# Mutating a nanobody against a Caenorhabditis NR LBD protein

The starting design was a 118-residue nanobody set against a largely helical surface of an NR LBD domain-containing protein from Caenorhabditis. All structures and binding outcomes here were computed, and none was measured at the bench.

Target sequence: MIIQQVPIVFQYQVPALTELFHLSQKAKTELKDHGKLDSSIATAVSRLENNVAVLLLIALMPPTQKLRTVAETAFQNLEDLQNEGHFPIL

Starting nanobody: QVQLQESGGGLVQPGGSLRLSCIASGRTSSILVMGWFRQVPGKERTFVSGIVFEMGKIYYVNSVKGRFTISRDRAKNTVYLQMNSLKPEDTAVYYCAALLSDSDYRYWGQGTQVTVSS

Modelled complex:
């Protein structure tokens, strides 16, 4: 599990989180344009966006143990989303 | 590489309102997140509210939820904090902060004083 490296990863993950957000928006648009954006995929996109936003907001804040716990949960949610396989084009 | 300039602070009675502004200049195209912090003398800066610039996703700490509204004007590279129903415990220096996509540094403004007292 990547969570044990959370404090170090925050600084290195901000560009990757931005890229992940942009790729998800591109994928959402392409699926929508081809009539393939069903409610399950739309929900998964919303979950991705919320967890990415949480991590980006935490990256602005001074680190605390509470924020570390919130970040670990957000990363786990992103890992779960990856394992569910909704985003093959990411 | 960005400069942040706050404005809009001042003295106000309890229950009153103020609107803070933060204009960013410099390498503004790289801005990911902007937010507001506040600091009471002798204590650390604490987060108040933030906005993820491209996504528009907003967060507030519980103590200001329902009273404060953060918003952005992307064309002006400006973030606002509308503060309503102000309480004496909101008295602090308010700082604007930004995080850029290609930097590990959090950029800070100079701060603007908000004083809520009878």
């Amino acid at each position: 599990m990547i969570i044990q490296q959370v404090p170090i990863v925050f600084q290195y993950q901000v560009p990757a989180l931005t890229e992940l957000f942009h790729l998800s928006q591109k994928a959402k648009t392409e699926l929508k344009d081809h009539g393939k954006l069903d409610s399950s995929i739309a929900t998964a996109v919303s979950r991705l966006e919320n967890n990415v936003a949480v991590l980006l907001l935490i990256a602005l804040m001074p680190p605390t143990q509470k924020l570390r716990t919130v970040a670990e949960t957000a990363f786990q949610n992103l890992e779960d989303l990856q394992n569910e396989g909704h985003f093959p084009i990411l | 590489q960005v400069q942040l300039q706050e404005s809009g602070g001042g003295l106000v009675q309890p229950g009153g309102s103020l609107r803070l502004s933060c204009i960013a200049s410099g390498r503004t195209s790289s801005i990911l997140v902007m937010g507001w912090f506040r600091q009471v003398p002798g204590k650390e800066r604490t987060f108040v509210s933030g906005i993820v610039f491209e996504m528009g996703k907003i967060y507030y700490v519980n103590s200001v939820k329902g009273r404060f509204t953060i918003s952005r004007d992307r064309a002006k590279n400006t973030v606002y904090l509308q503060m309503n129903s102000l309480k004496p415990e909101d008295t602090a220096v308010y700082y604007c902060a930004a995080l850029l996509s290609d930097s590990d540094y959090r950029y800070w403004g100079q701060g603007t004083q908000v004083t809520v007292s009878s």

Residues are numbered sequentially along each chain, without an antibody numbering scheme. In the binder's CDR1, Leu32 touched target Thr18, and Val33 lay against Leu56, Leu57 and Leu60. Framework residues Phe37 and Phe47 covered target Leu60, Met61 and Pro62. In CDR2, Val52, Met55 and Lys57 gathered around target Ala53. In CDR3, Leu99 met target Val14 and Ala59, while Arg106 hydrogen-bonded to the backbone of Ala59, Leu60 and Met61.

Each round mutated the parent, meaning the best design so far.

## Round 1: E54T

Binder Glu54, in CDR2, only grazed target Phe21. With E54T, predicted affinity held steady. Threonine made the same faint contact, suggesting that the charge mattered little here. The parent stayed.

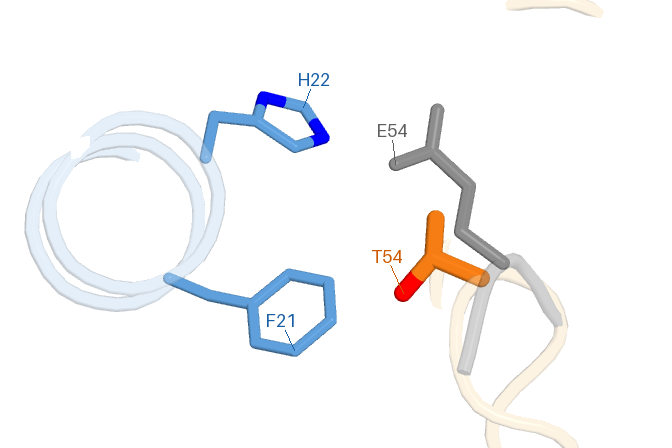
E54T near target Phe21 and His22, with the old side chain gray, the new one orange and target residues blue. In every panel, a dashed line is a polar contact in that particular model; the text follows the consensus of the predictions, so the two can differ.

## Round 2: Y59W

Binder Tyr59, in CDR2, brushed target Leu57 and Met61. The Y59W variant had higher predicted affinity than the parent. Tryptophan rested firmly on both residues, although binder Leu32 lost touch with target Thr18. The larger ring probably covered this hydrophobic patch more fully. Y59W was carried forward.

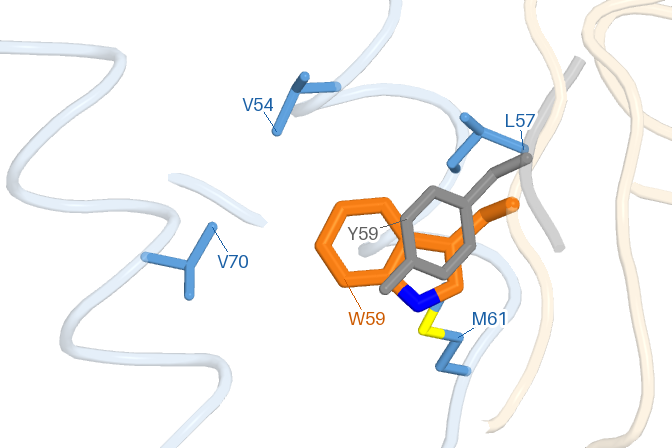
Y59W with target Val54, Leu57, Met61 and Val70.

## Round 3: M55N

Binder Met55, in CDR2, lay against target Phe21, Glu49 and Ala53. When M55N was made, predicted recognition deteriorated sharply. The variant could not be placed reliably on the target. A short, polar amide was probably a poor substitute for methionine's long, nonpolar chain. The parent stayed.

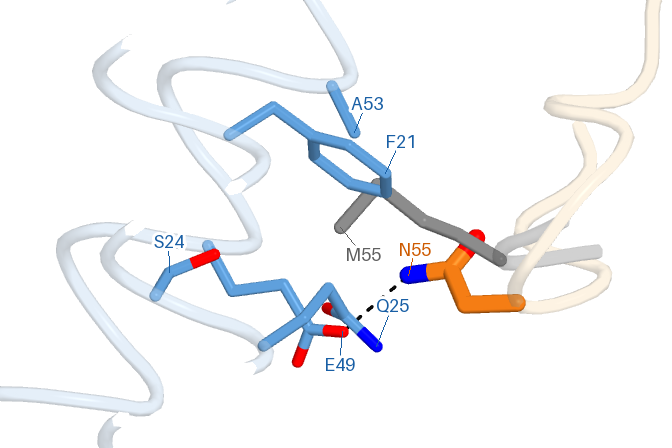
M55N with target Phe21, Glu49 and Ala53.

## Round 4: L32F and M55V

Binder Leu32 now touched target Leu56, while Met55 spanned Phe21, Glu49 and Ala53. Following L32F and M55V, the binder was predicted to bind much more weakly, and both were dropped.

Phe32 reached target Thr18, Phe21, His22 and Leu56, but Val55 kept only Phe21, and binder Val33 lost target Leu57. Valine's short reach may have contributed, though the two mutations could not be judged separately.

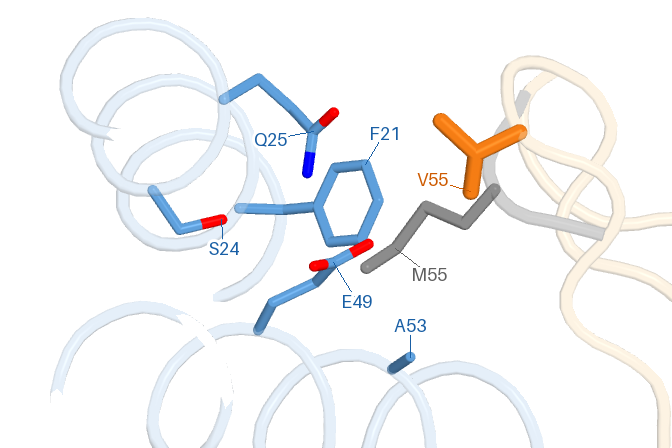
M55V with target Phe21, Glu49 and Ala53.

## Round 5: M55T

M55T again replaced the methionine touching target Phe21, Glu49 and Ala53. Predicted affinity fell steeply, and no dependable binding arrangement emerged. Short, branched and partly polar, threonine probably could not span those residues. The parent stayed.

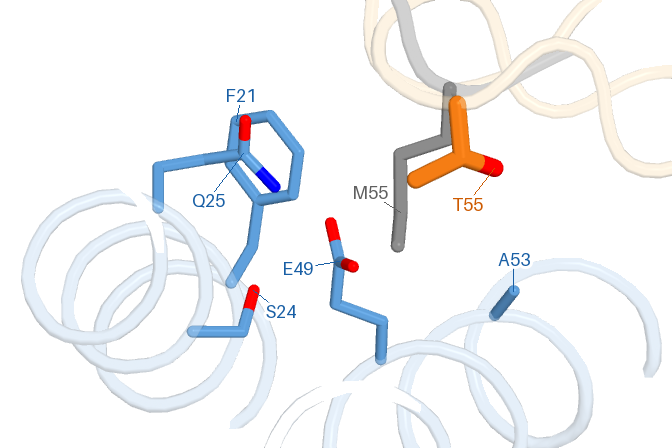
M55T laid onto the parent's pose, with target Phe21, Glu49 and Ala53.

## Round 6: K57R and D104N

Binder Lys57 lay along target Ala53 and Leu57, and Asp104, in CDR3, hydrogen-bonded to the backbone of target Val14. The variant with K57R and D104N roughly matched the parent in predicted affinity, and was not kept.

Arg57 formed a salt bridge with target Glu49 and a hydrogen bond to Asn50, keeping Ala53 but leaving Leu57. Asn104 preserved the backbone bond and also leaned on Val14. New polar contacts can bring little net gain, perhaps because they replace bonds to water.

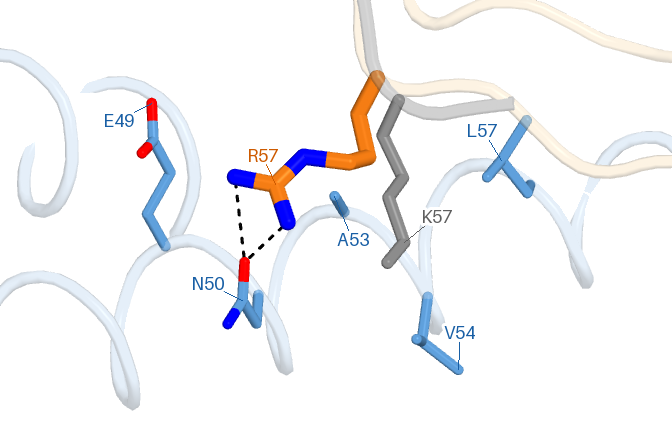
K57R with target Glu49, Asn50, Ala53 and Leu57.

## Round 7: V52Y and L100I

Binder Val52 sat against target Ala53, Leu56 and Leu57, while Leu100, in CDR3, skimmed Val14. With V52Y and L100I, predicted recognition deteriorated, so the parent stayed.

Tyr52 touched target Phe21, Ala53 and Leu56 and hydrogen-bonded to the Ala53 backbone, while Ile100 remained peripheral. The binder shifted, and its Val33 lost target Leu56 and Leu57. The bulky ring may have displaced it, though neither mutation was tried alone.

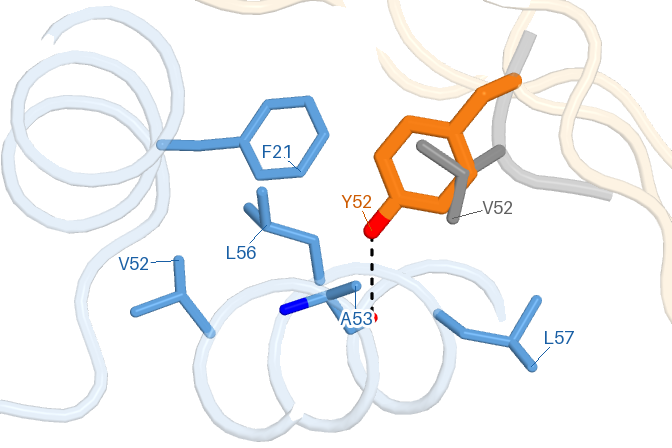
Binder V52Y with target Phe21, Ala53, Leu56 and Leu57.

## Round 8: M55L and W59F

Binder Met55 contacted target Phe21, Glu49 and Ala53, and Trp59 covered Leu57 and Met61. Following M55L and W59F, the binder was expected to bind far more weakly. Its placement became uncertain although both side chains remained hydrophobic. Shape therefore seemed to matter, whether through leucine's branching, phenylalanine's smaller ring or both. Neither was kept.

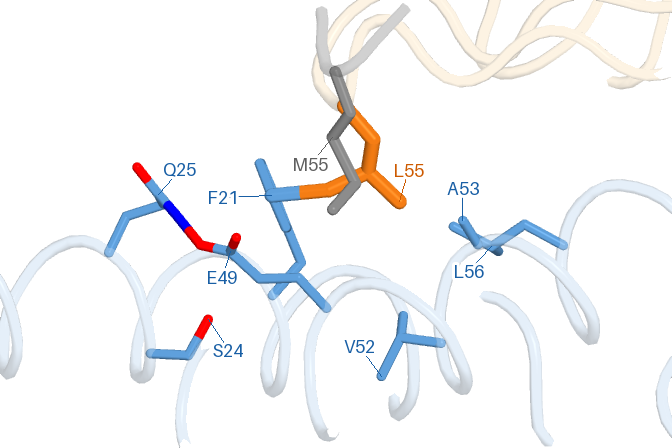
M55L with target Phe21, Glu49, Ala53 and Leu56.

## Round 9: Y105D

Binder Tyr105, in CDR3, had no persistent contact with the target. With Y105D, predicted affinity rose. Aspartate made no lasting contact either, so the contacts did not explain the result. Y105D joined Y59W in the parent.

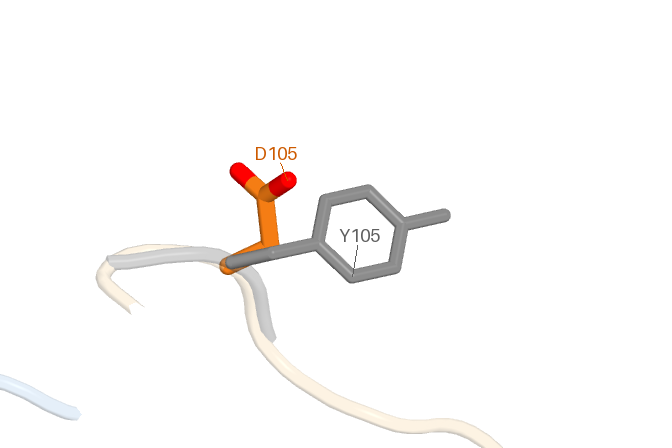
Y105D, with no target residue close enough to be drawn.

## Round 10: M55N

In this parent, binder Met55 touched the target's Phe21, Val52 and Ala53. The M55N variant had lower predicted affinity and was dropped. This time asparagine had a defined position, touching and hydrogen-bonding to target Glu49. That bond apparently did not repay the lost nonpolar contacts.

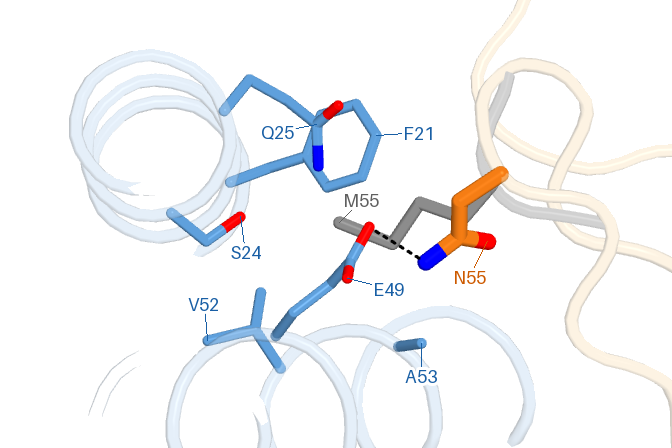
M55N with target Phe21, Glu49, Val52 and Ala53.

## Round 11: K57R

Binder Lys57 hydrogen-bonded to target Asn50 and lay along Ala53 and Leu57. When K57R was made alone, predicted recognition was essentially unaltered. Arginine kept the two nonpolar contacts without the hydrogen bond. Together with round 6, this suggested that either long side chain served and that particular polar partners mattered little. The parent stayed.

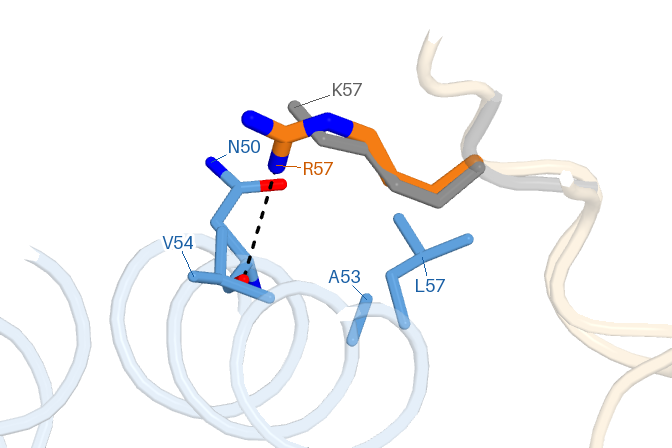
K57R with target Asn50, Ala53, Val54 and Leu57.

## Round 12: A97P

Binder Ala97, at the base of CDR3, made slight contact with target Leu60. Following A97P, the binder was predicted to bind more weakly. Proline pressed closer to Leu60, but binder Trp59 lost a contact with target Leu67. Proline restricts the backbone and lacks an amide hydrogen, which may have disturbed the loop's footing. The parent stayed.

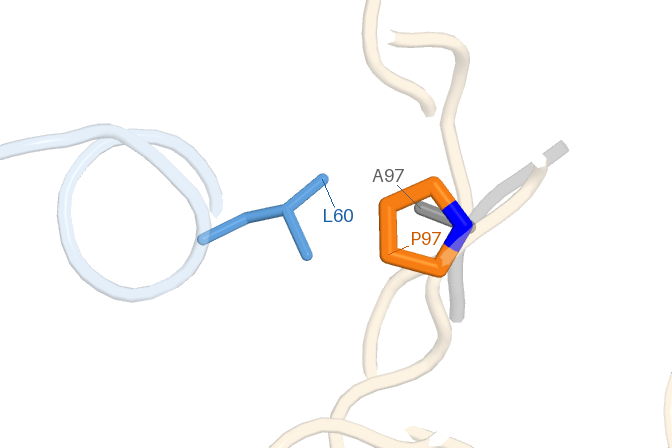
A97P beside target Leu60.

## Round 13: L99H

Binder Leu99 rested against target Val14 and Ala59. With L99H, predicted affinity fell sharply, and the complex could not be modelled with confidence. A polar, flat imidazole probably suited these small nonpolar partners poorly. The parent stayed.

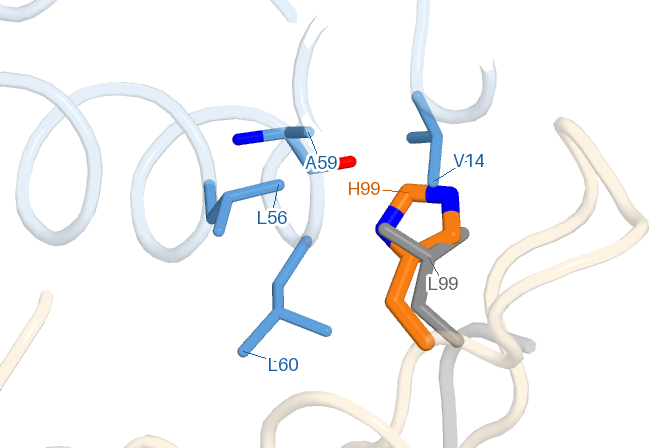
L99H with target Val14, Leu56, Ala59 and Leu60.

## Round 14: G35I

Binder Gly35, at the end of CDR1, lay just within reach of target Leu60. The G35I variant had far lower predicted affinity, with no reliable placement. Glycine's lack of a side chain probably left room for Leu60, which isoleucine would have crowded. The parent stayed.

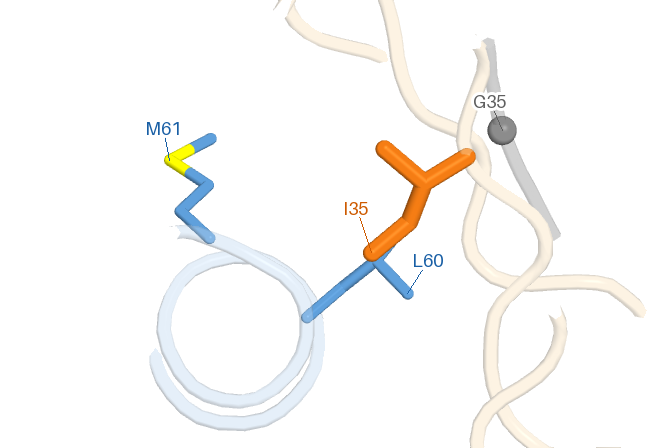
G35I laid onto the parent's pose, with target Leu60 and Met61.

## Round 15: L32I and I58D

Binder Leu32 touched target Phe21 and Leu56, while Ile58, in CDR2, grazed Leu57. When L32I and I58D were made, predicted recognition improved, and both were carried forward.

Each new residue kept its predecessor's contacts. Nearby, binder Val52 traded target Leu56 for Phe21, Leu99 gained target Leu60, Val33 lost target Leu57, and Met55 lost the target's Val52. A subtle repacking may have helped, but neither mutation could be credited alone.

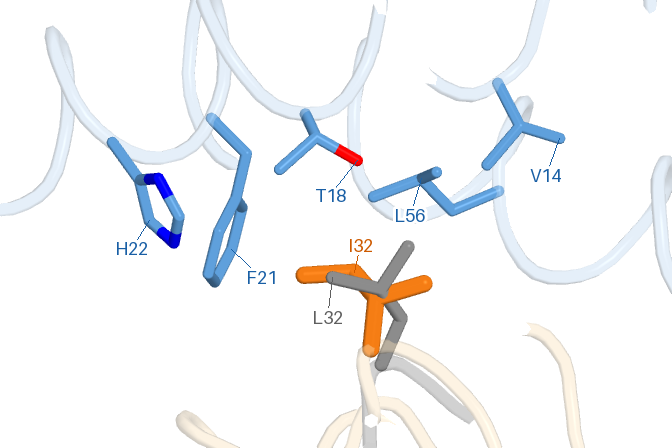
L32I with target Thr18, Phe21 and Leu56.

## Round 16: D104I

Binder Asp104 touched target Val14 and hydrogen-bonded to its backbone. Following D104I, the binder was predicted to bind much more weakly, and the parent stayed.

Isoleucine met target Gln11 instead, while binder Trp59 lost target Val70 and Leu99 lost Leu60. Its side chain cannot hydrogen-bond, whereas asparagine had kept the bond in round 6, so losing this anchor was a likely cause.

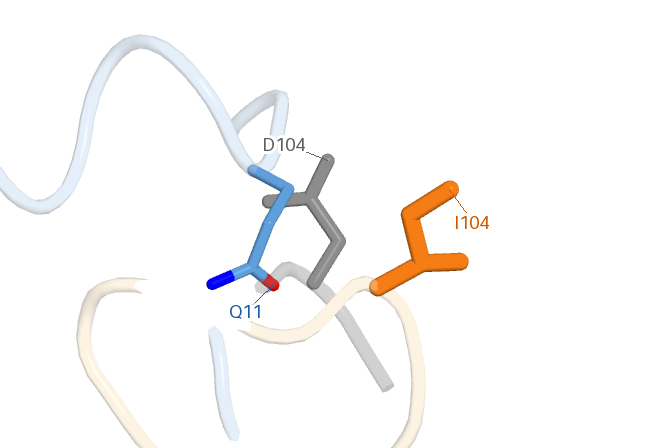
D104I near target Gln11, with the parent binder laid onto the variant's pose.

## The resulting design

The best design came from round 15 and carried L32I, I58D, Y59W and Y105D. Its interface was modelled with confidence, and it was predicted to bind far better than the start.

Final nanobody: QVQLQESGGGLVQPGGSLRLSCIASGRTSSIIVMGWFRQVPGKERTFVSGIVFEMGKDWYVNSVKGRFTISRDRAKNTVYLQMNSLKPEDTAVYYCAALLSDSDDRYWGQGTQVTVSS

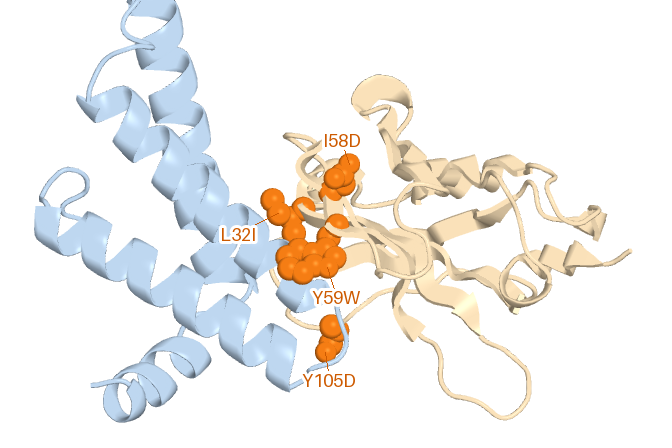
The whole final complex, with the target pale blue, the binder pale orange and side chains that differ from the start as orange spheres.

## What this target wants from a binder

The predictions favored close nonpolar coverage of the target's helices. Binder Trp59 supplied a broad ring over target Leu57, Met61, Leu67 and Val70. Met55 supplied a long, flexible chain across target Phe21, Glu49 and Ala53, and every variant replacing it fared worse. Aliphatic binder residues Ile32, Val33, Val52 and Leu99 covered the surface from target Phe21 to Leu60, with framework Phe37 and Phe47 extending this to Met61 and Pro62.

The favored polar anchors gripped the target's backbone: binder Asp104 at Val14, where asparagine also appeared acceptable, and Arg106, never mutated, at Leu60 and Met61. Binder position 57 took lysine or arginine, and 54 took glutamate or threonine. Aspartate was favored at 105, and at 58 together with Ile32, for reasons the contacts left unclear.

On the binder, the predictions argued against short or polar residues at 55, bulk at 35, proline at 97, histidine at 99, isoleucine at 104 and, less certainly, a large ring at 52.